Side-chain variants of a minibinder against a putative endoribonuclease L-PSP

An arginine on a surface loop is the most distinctive residue of this site on a putative endoribonuclease L-PSP from Actinomycetota. The binder is a 77-residue protein of three helices.

Target sequence: MDRRQAISTQAAPQPVGAYSQAIVAGGFLHTSGLGPHDPVTGRVAGTTIREQTEQTMRNLASVLDAHGLDFSDVVRATVHLQYLDRDFDVFNSVYEHHLTAPYPARTTVGADLANVLLEIDMTALLR

Starting binder: VPLTEEDKQRLLRLRDAVNRELDALPDPELEREYEAIADRRRRRAADPATADRAGRDLTASLERFLAELRRRRAERQ

Computed backbone of the complex, before any changes:
């Protein structure tokens, strides 16, 4: 039996390569790194870190929802920012607005990203 | 109503064609119009009264928008 289940939803951006929106295995759901792409157009939504974080959080919520989960199930998040020093505070303000305590464990780092200001992946605990 | 695999591929091809036209002739007004199409799709998909036809409505919207983009390109040539 395959111990992995791929998650696919039209409510989040479609993969453009050899990856799934999320994989369920071992009592967890693991998302791919999601960016601020609009699920309908495939284009980057907005030009500011505020706008792009908002879209990224919506995309993550859609992938979680496809398996009946929400942000309260998330145990770990990894955040990549194109401009770590410039964008951290505004990113963090938008990010935390979507969450309630207890918060996921988190790593936030700078990275060279392809035409986006951020990318986030999450691991959620299955109910 | 879930889209068939054929319907999904058609939508992806339309999206790719629209994106090629927009990339070739950047125009903030056209970009905002495309974003408005996406907003309408999301609202219709979330509304039970229109959810059944949301995919079909998107296809029609993209076809009309693509035709307009191609018309504008032809006028500039």
């Amino acid at each position: 039996m395959d111990r992995r289940q791929a998650i696919s939803t039209q409510a989040a951006p479609q993969p453009v390569g050899a990856y799934s929106q999320a994989i369920v295995a071992g009592g967890f759901l693991h998302t791919s790194g999601l960016g601020p792409h609009d699920p309908v157009t495939g284009r980057v939504a907005g030009t500011t870190i505020r706008e792009q974080t908002e879209q990224t959080m919506r995309n993550l919520a859609s992938v979680l929802d496809a398996h009946g989960l929400d942000f309260s199930d998330v145990v770990r998040a990894t955040v990549h920012l194109q401009y770590l020093d410039r964008d951290f505070d505004v990113f963090n303000s938008v990010y935390e607005h979507h969450l309630t305590a207890p918060y996921p464990a988190r790593t936030t780092v700078g990275a060279d990203l392809a035409n986006v200001l951020l990318e986030i992946d999450m691991t959620a605990l299955l109910r | 109503v879930p889209l068939t695999e054929e319907d999904k591929q058609r939508l992806l091809r339309l999206r790719d064609a629209v994106n090629r036209e927009l990339d070739a002739l950047p125009d903030p007004e056209l970009e905002r119009e495309y974003e408005a199409i996406a907003d309408r799709r999301r609202r219709r998909a979330a509304d039970p009264a229109t959810a059944d036809r949301a995919g079909r409505d998107l296809t029609a919207s993209l076809e009309r928008f693509l035709a307009e983009l191609r018309r504008r390109r032809a006028e500039r040539q």

That arginine, Arg43, ends a target loop segment that begins at Asp38 and faces mainly binder helices 1 and 2. Target loop residues Gln10 and Gln14 to Val16 lie nearby. All structures and binding effects here are inferred by computation, not observed. Each mutant is made from, and compared with, the running best, which is initially the starting binder and changes only where stated.

(1) Arginine in place of Asn19, on binder helix 1, is predicted to bind far worse. The asparagine hydrogen-bonds to the backbone of target Thr41 and to Arg43, and also rests against Arg43. The mutant has no reliable bound arrangement, plausibly because a long, positive side chain now meets the target's own arginine.

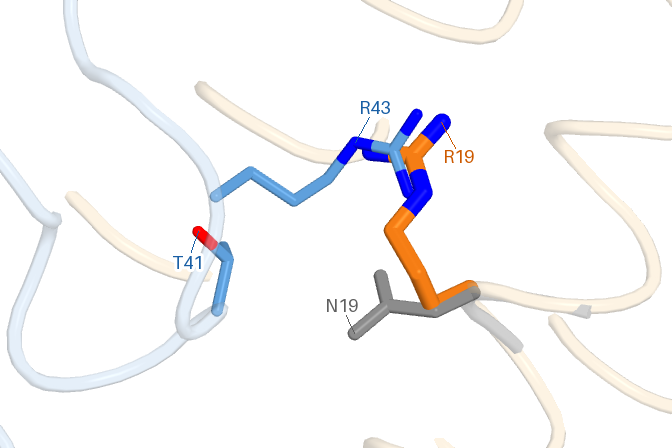
Arginine (new, orange) in place of Asn19 (old, gray), overlaid on the earlier pose, with target Thr41 and Arg43 (blue). Dashes in these pictures mark polar contacts in a single prediction; the text counts only contacts that most of the models share.

(2) With lysine in place of Glu31 and glycine in place of Arg41, both on helix 2, computed binding goes down. Glu31 forms a salt bridge with target Arg43, and binder Arg41 lies against target Val40. The mutant cannot be placed with confidence. Either the reversed charge or the missing side chain could be responsible.

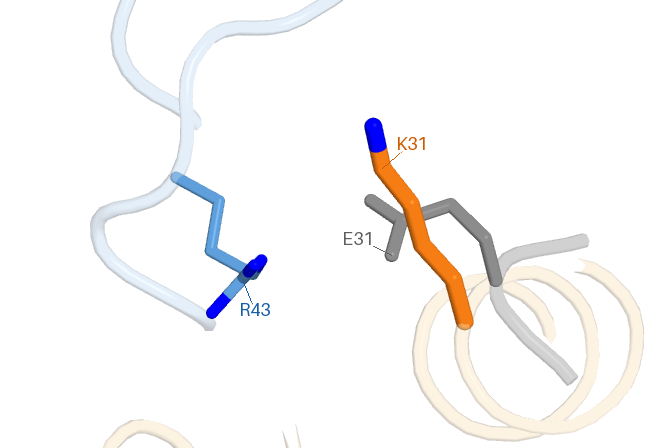
Lysine in place of Glu31, with target Arg43.

(3) Valine in place of Tyr34, on helix 2, is predicted to impair binding greatly. The tyrosine lies against target Thr41 and Arg43, whereas the mutant's position is uncertain. Valine is probably too short to span both residues, and it is also poorly suited to a helix.

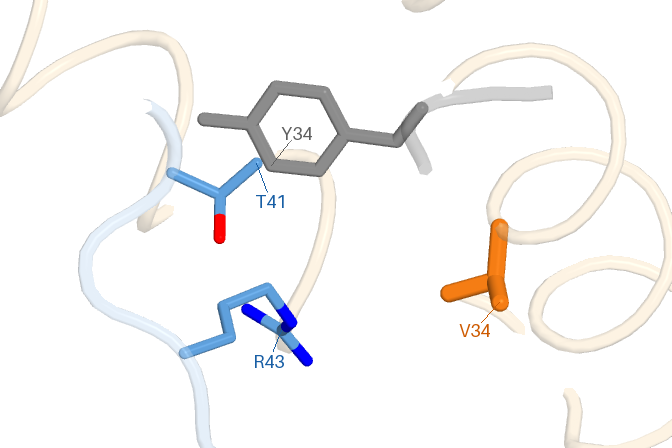
Valine in place of Tyr34, overlaid on the earlier pose, with target Thr41 and Arg43.

(4) For tyrosine in place of Asp23, on helix 1, the predicted effect is strongly negative. Asp23 supplies a second salt bridge to target Arg43. No dependable complex emerges for the mutant, suggesting that a neutral ring cannot stand in for the carboxylate.

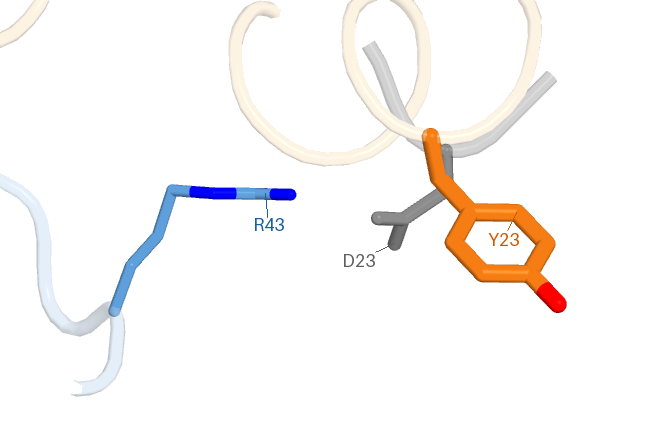
Tyrosine in place of Asp23, overlaid on the earlier pose, with target Arg43.

(5) Tryptophan in place of Asp23, together with methionine in place of Arg41, is predicted to bind worse. The pair removes the same acidic partner of target Arg43 and alters a side chain touching target Val40, leaving the binding mode unresolved. The contacts do not explain why the loss is smaller than in mutant 4.

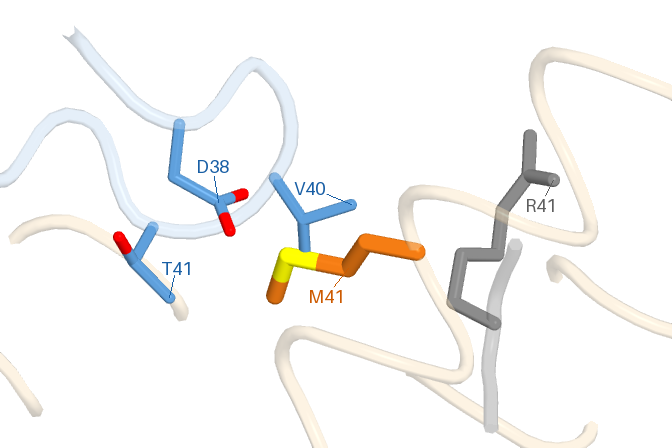
Methionine in place of Arg41, overlaid on the earlier pose, with target Asp38, Val40 and Thr41.

(6) Leucine in place of Asn19 sends computed binding far down, and the mutant's contacts cannot be assigned. Leucine is close to asparagine in size but has no polar group, which points to the hydrogen bonds with target Thr41 and Arg43 as the likely loss.

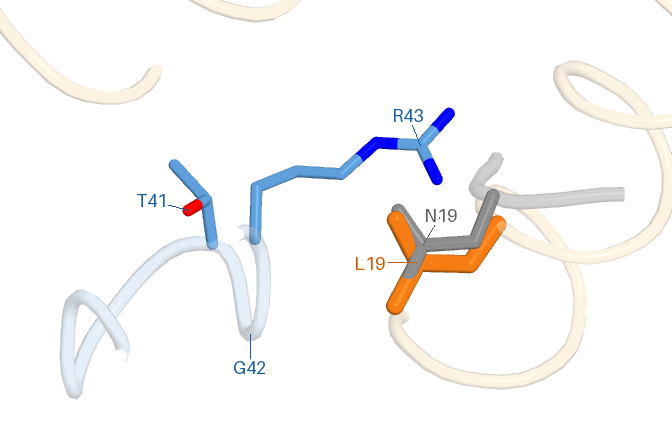
Leucine in place of Asn19, with target Thr41, Gly42 and Arg43.

(7) Glutamate in place of Arg15, on helix 1, and histidine in place of Arg41 are together predicted to impair binding severely. Both binder arginines touch target Val40, and Arg15 also reaches target Thr41. The mutant lacks a well-defined placement. Shorter side chains may cover the valine less well, but the two effects cannot be separated.

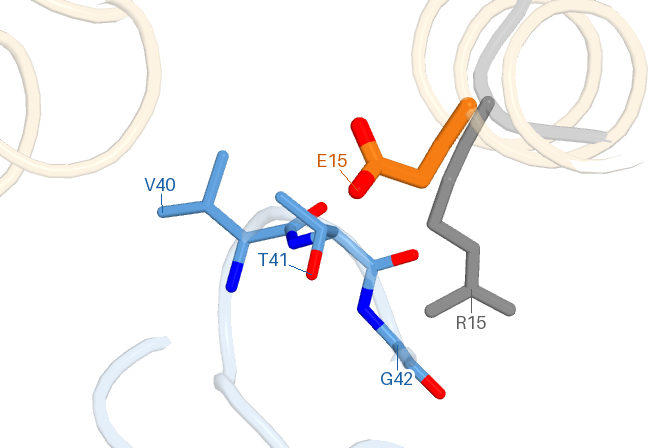
Glutamate in place of Arg15, overlaid on the earlier pose, with target Val40, Thr41 and Gly42.

(8) With histidine in place of Asn19, the mutant is predicted to bind much worse, and no trustworthy complex results. Histidine can form hydrogen bonds, but its ring presumably cannot match the way the amide meets target Thr41 and Arg43 at once.

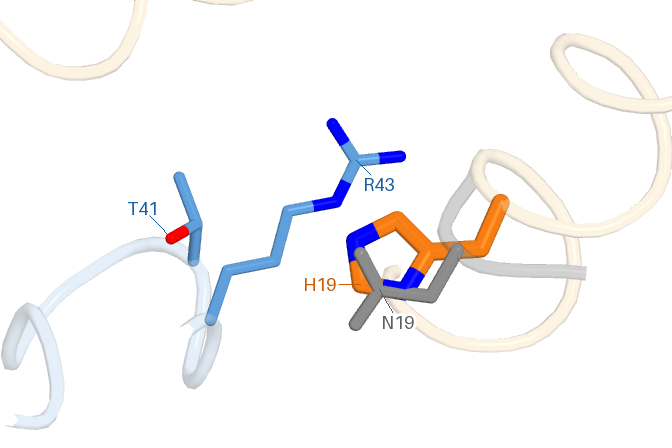
Histidine in place of Asn19, with target Thr41 and Arg43.

(9) Glycine in place of Asn19 has a large negative predicted effect, and the bound geometry is uncertain. No side chain remains to reach target Thr41 or Arg43, and glycine may also loosen the helix. Crowding alone therefore seems unlikely to explain this position's sensitivity.

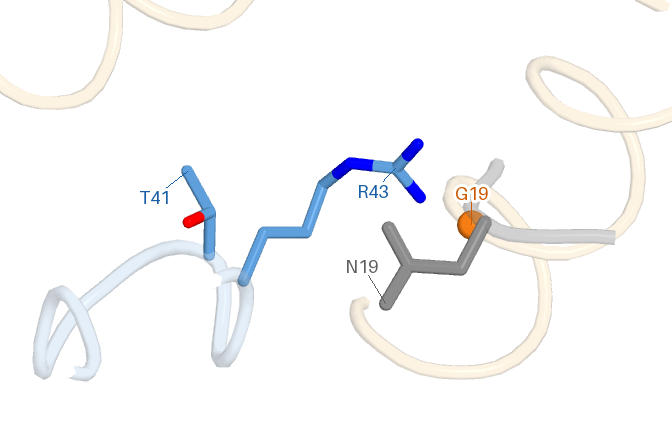
Glycine in place of Asn19, with target Thr41 and Arg43.

(10) For methionine in place of Asn19, computed binding goes down sharply, again without a dependable placement. Flexibility apparently does not make up for the amide's hydrogen bonds to target Thr41 and Arg43.

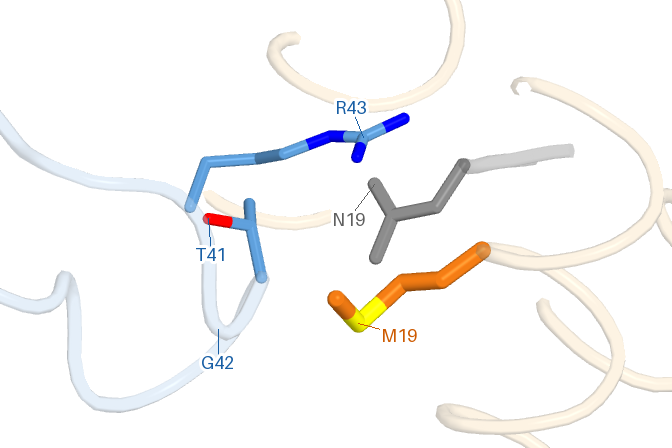
Methionine in place of Asn19, with target Thr41, Gly42 and Arg43.

(11) Glutamine in place of Asp16, on helix 1, is predicted to improve binding. Neither side chain touches the target consistently. Elsewhere, binder Arg15 gains a hydrogen bond to target Gln10, while Asn19 stops resting against target Arg43 but keeps its hydrogen bonds. The effect appears indirect, and the contacts do not establish its cause. This mutant becomes the running best.

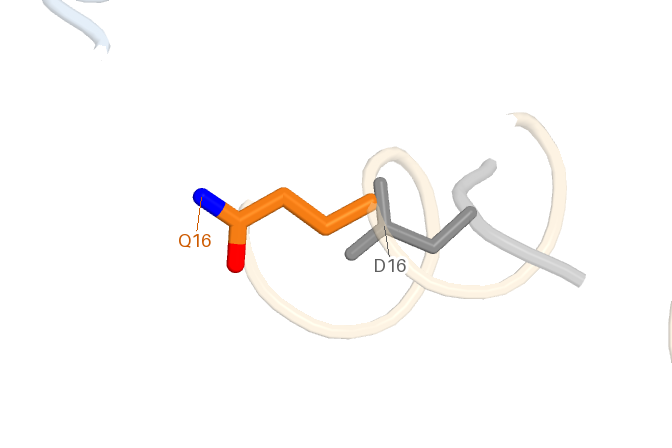
Glutamine in place of Asp16, with no target residue near enough to draw.

(12) With asparagine in place of Leu12, on helix 1, computed binding goes up. Like the leucine, asparagine lies against target Gln14, and it adds a hydrogen bond to the backbone of Pro15. Binder Gln16 now touches target Val16, and Arg15 moves its hydrogen bond from target Gln10 to the Val40 backbone. A small amide probably suits this exposed stretch of main chain. The mutation is carried forward alongside Gln16.

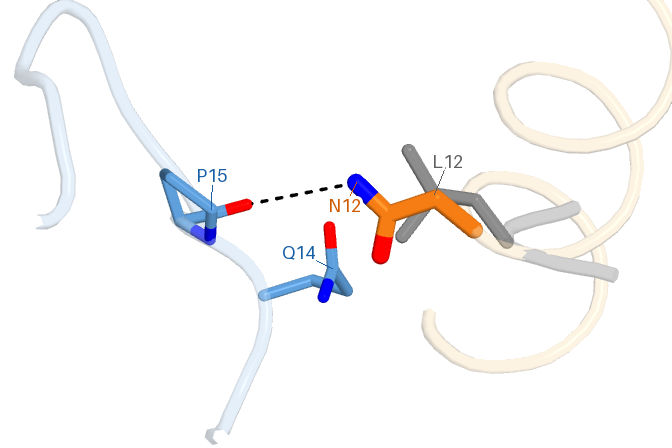
Asparagine in place of Leu12, with target Gln14 and Pro15.

(13) A mutant with tyrosine in place of Leu22, on helix 1, and tryptophan in place of Glu31 is predicted to bind far worse. Leu22 sits against target Arg43, which the tyrosine only grazes, and the tryptophan offers Arg43 packing instead of a salt bridge. Binder Asn19 leans on Arg43 again, but Lys8 and Gln16 lose their respective contacts with target Gln10 and Val16. The lost charge pairing is a plausible cause, although neither mutation is tested alone.

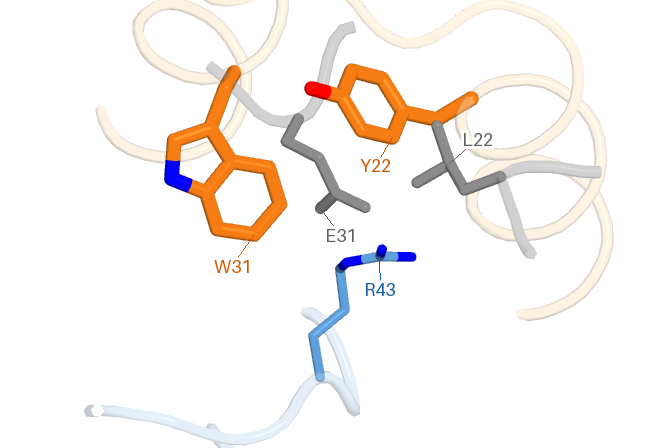
Tryptophan in place of Glu31 and tyrosine in place of Leu22, with target Arg43.

(14) For glutamine in place of Ala38, on helix 2, the predicted effect is large and negative. The alanine's methyl group meets target Val40, while the mutant cannot be positioned reliably. There is probably too little room here for a longer, polar side chain.

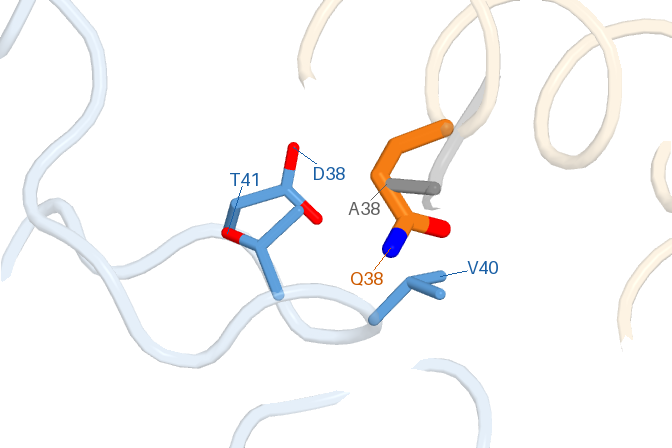
Glutamine in place of Ala38, with target Asp38, Val40 and Thr41.

(15) Glycine in place of Val1, at the binder's N terminus, and tyrosine in place of Arg41 together have a positive predicted effect. Position 1 makes no lasting target contact in either form. Tyr41 keeps the contact with target Val40, and binder Arg42, which forms a salt bridge with target Asp38, now touches Val40 too. The ring may enclose the valine better, although its contribution is not isolated. Both mutations join the running best.

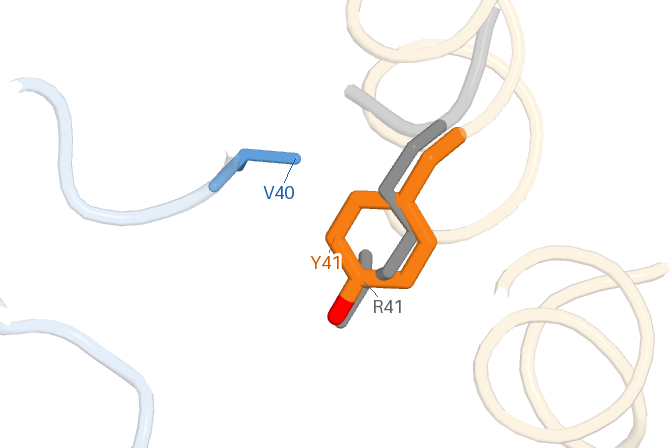
Tyrosine in place of Arg41, with target Val40.

(16) Histidine in place of Asn19, combined with leucine in place of Tyr34, is predicted to impair binding greatly. In the running best, both original residues hydrogen-bond to the backbone of target Thr41, and neither replacement does. His19 still bonds to target Arg43 and rests against it, and Leu34 still touches Thr41 and Arg43. Binder Arg15 gains a hydrogen bond to target Gln10 but leaves Thr41, and Gln16 leaves target Val16. Packing alone seems unable to replace the two backbone bonds, though each mutation's share is unknown.

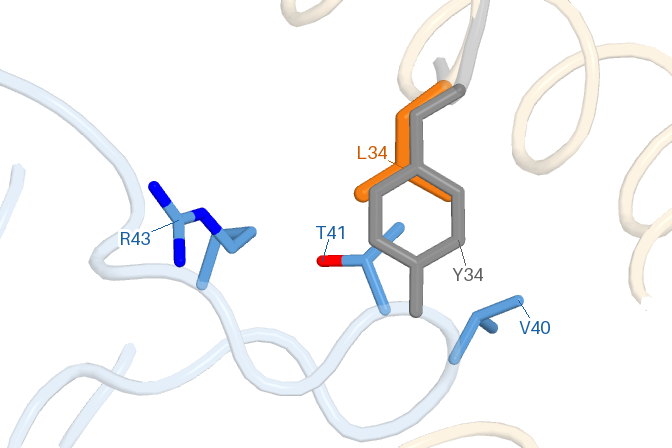
Leucine in place of Tyr34, with target Val40, Thr41 and Arg43.

The best design overall is mutant 15, which carries Gly1, Asn12, Gln16 and Tyr41. It is predicted to bind far better than the starting binder, and its interface is modelled with confidence.

Final binder: GPLTEEDKQRLNRLRQAVNRELDALPDPELEREYEAIADRYRRRAADPATADRAGRDLTASLERFLAELRRRRAERQ

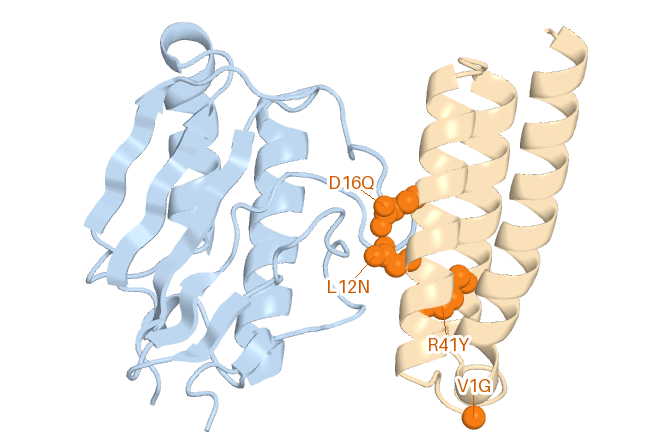
The whole final complex, with the target in pale blue, the binder in pale orange and the side chains that differ from the start as orange spheres.

The predictions favor a binder that surrounds target Arg43 with two acids, Asp23 and Glu31, and with packing from Leu22 and Tyr34. They also favor hydrogen bonds to the target's loop backbone: from Asn19 and Tyr34 to Thr41, from Arg15 to Val40, and from Asn12 to Pro15. Binder position 19 appears to need asparagine, since all five replacements sharply lower computed binding. Around target Val40, the preferred arrangement has a small Ala38, a ring at position 41 (supported only by a double mutant) and Arg42 bridging to target Asp38. Neutral glutamine is favored over aspartate at binder position 16. The changes to avoid, on these predictions, are trading the acids for aromatic or positive residues, shortening Tyr34, enlarging Ala38 and giving up the hydrogen bonds to the backbone of target Thr41.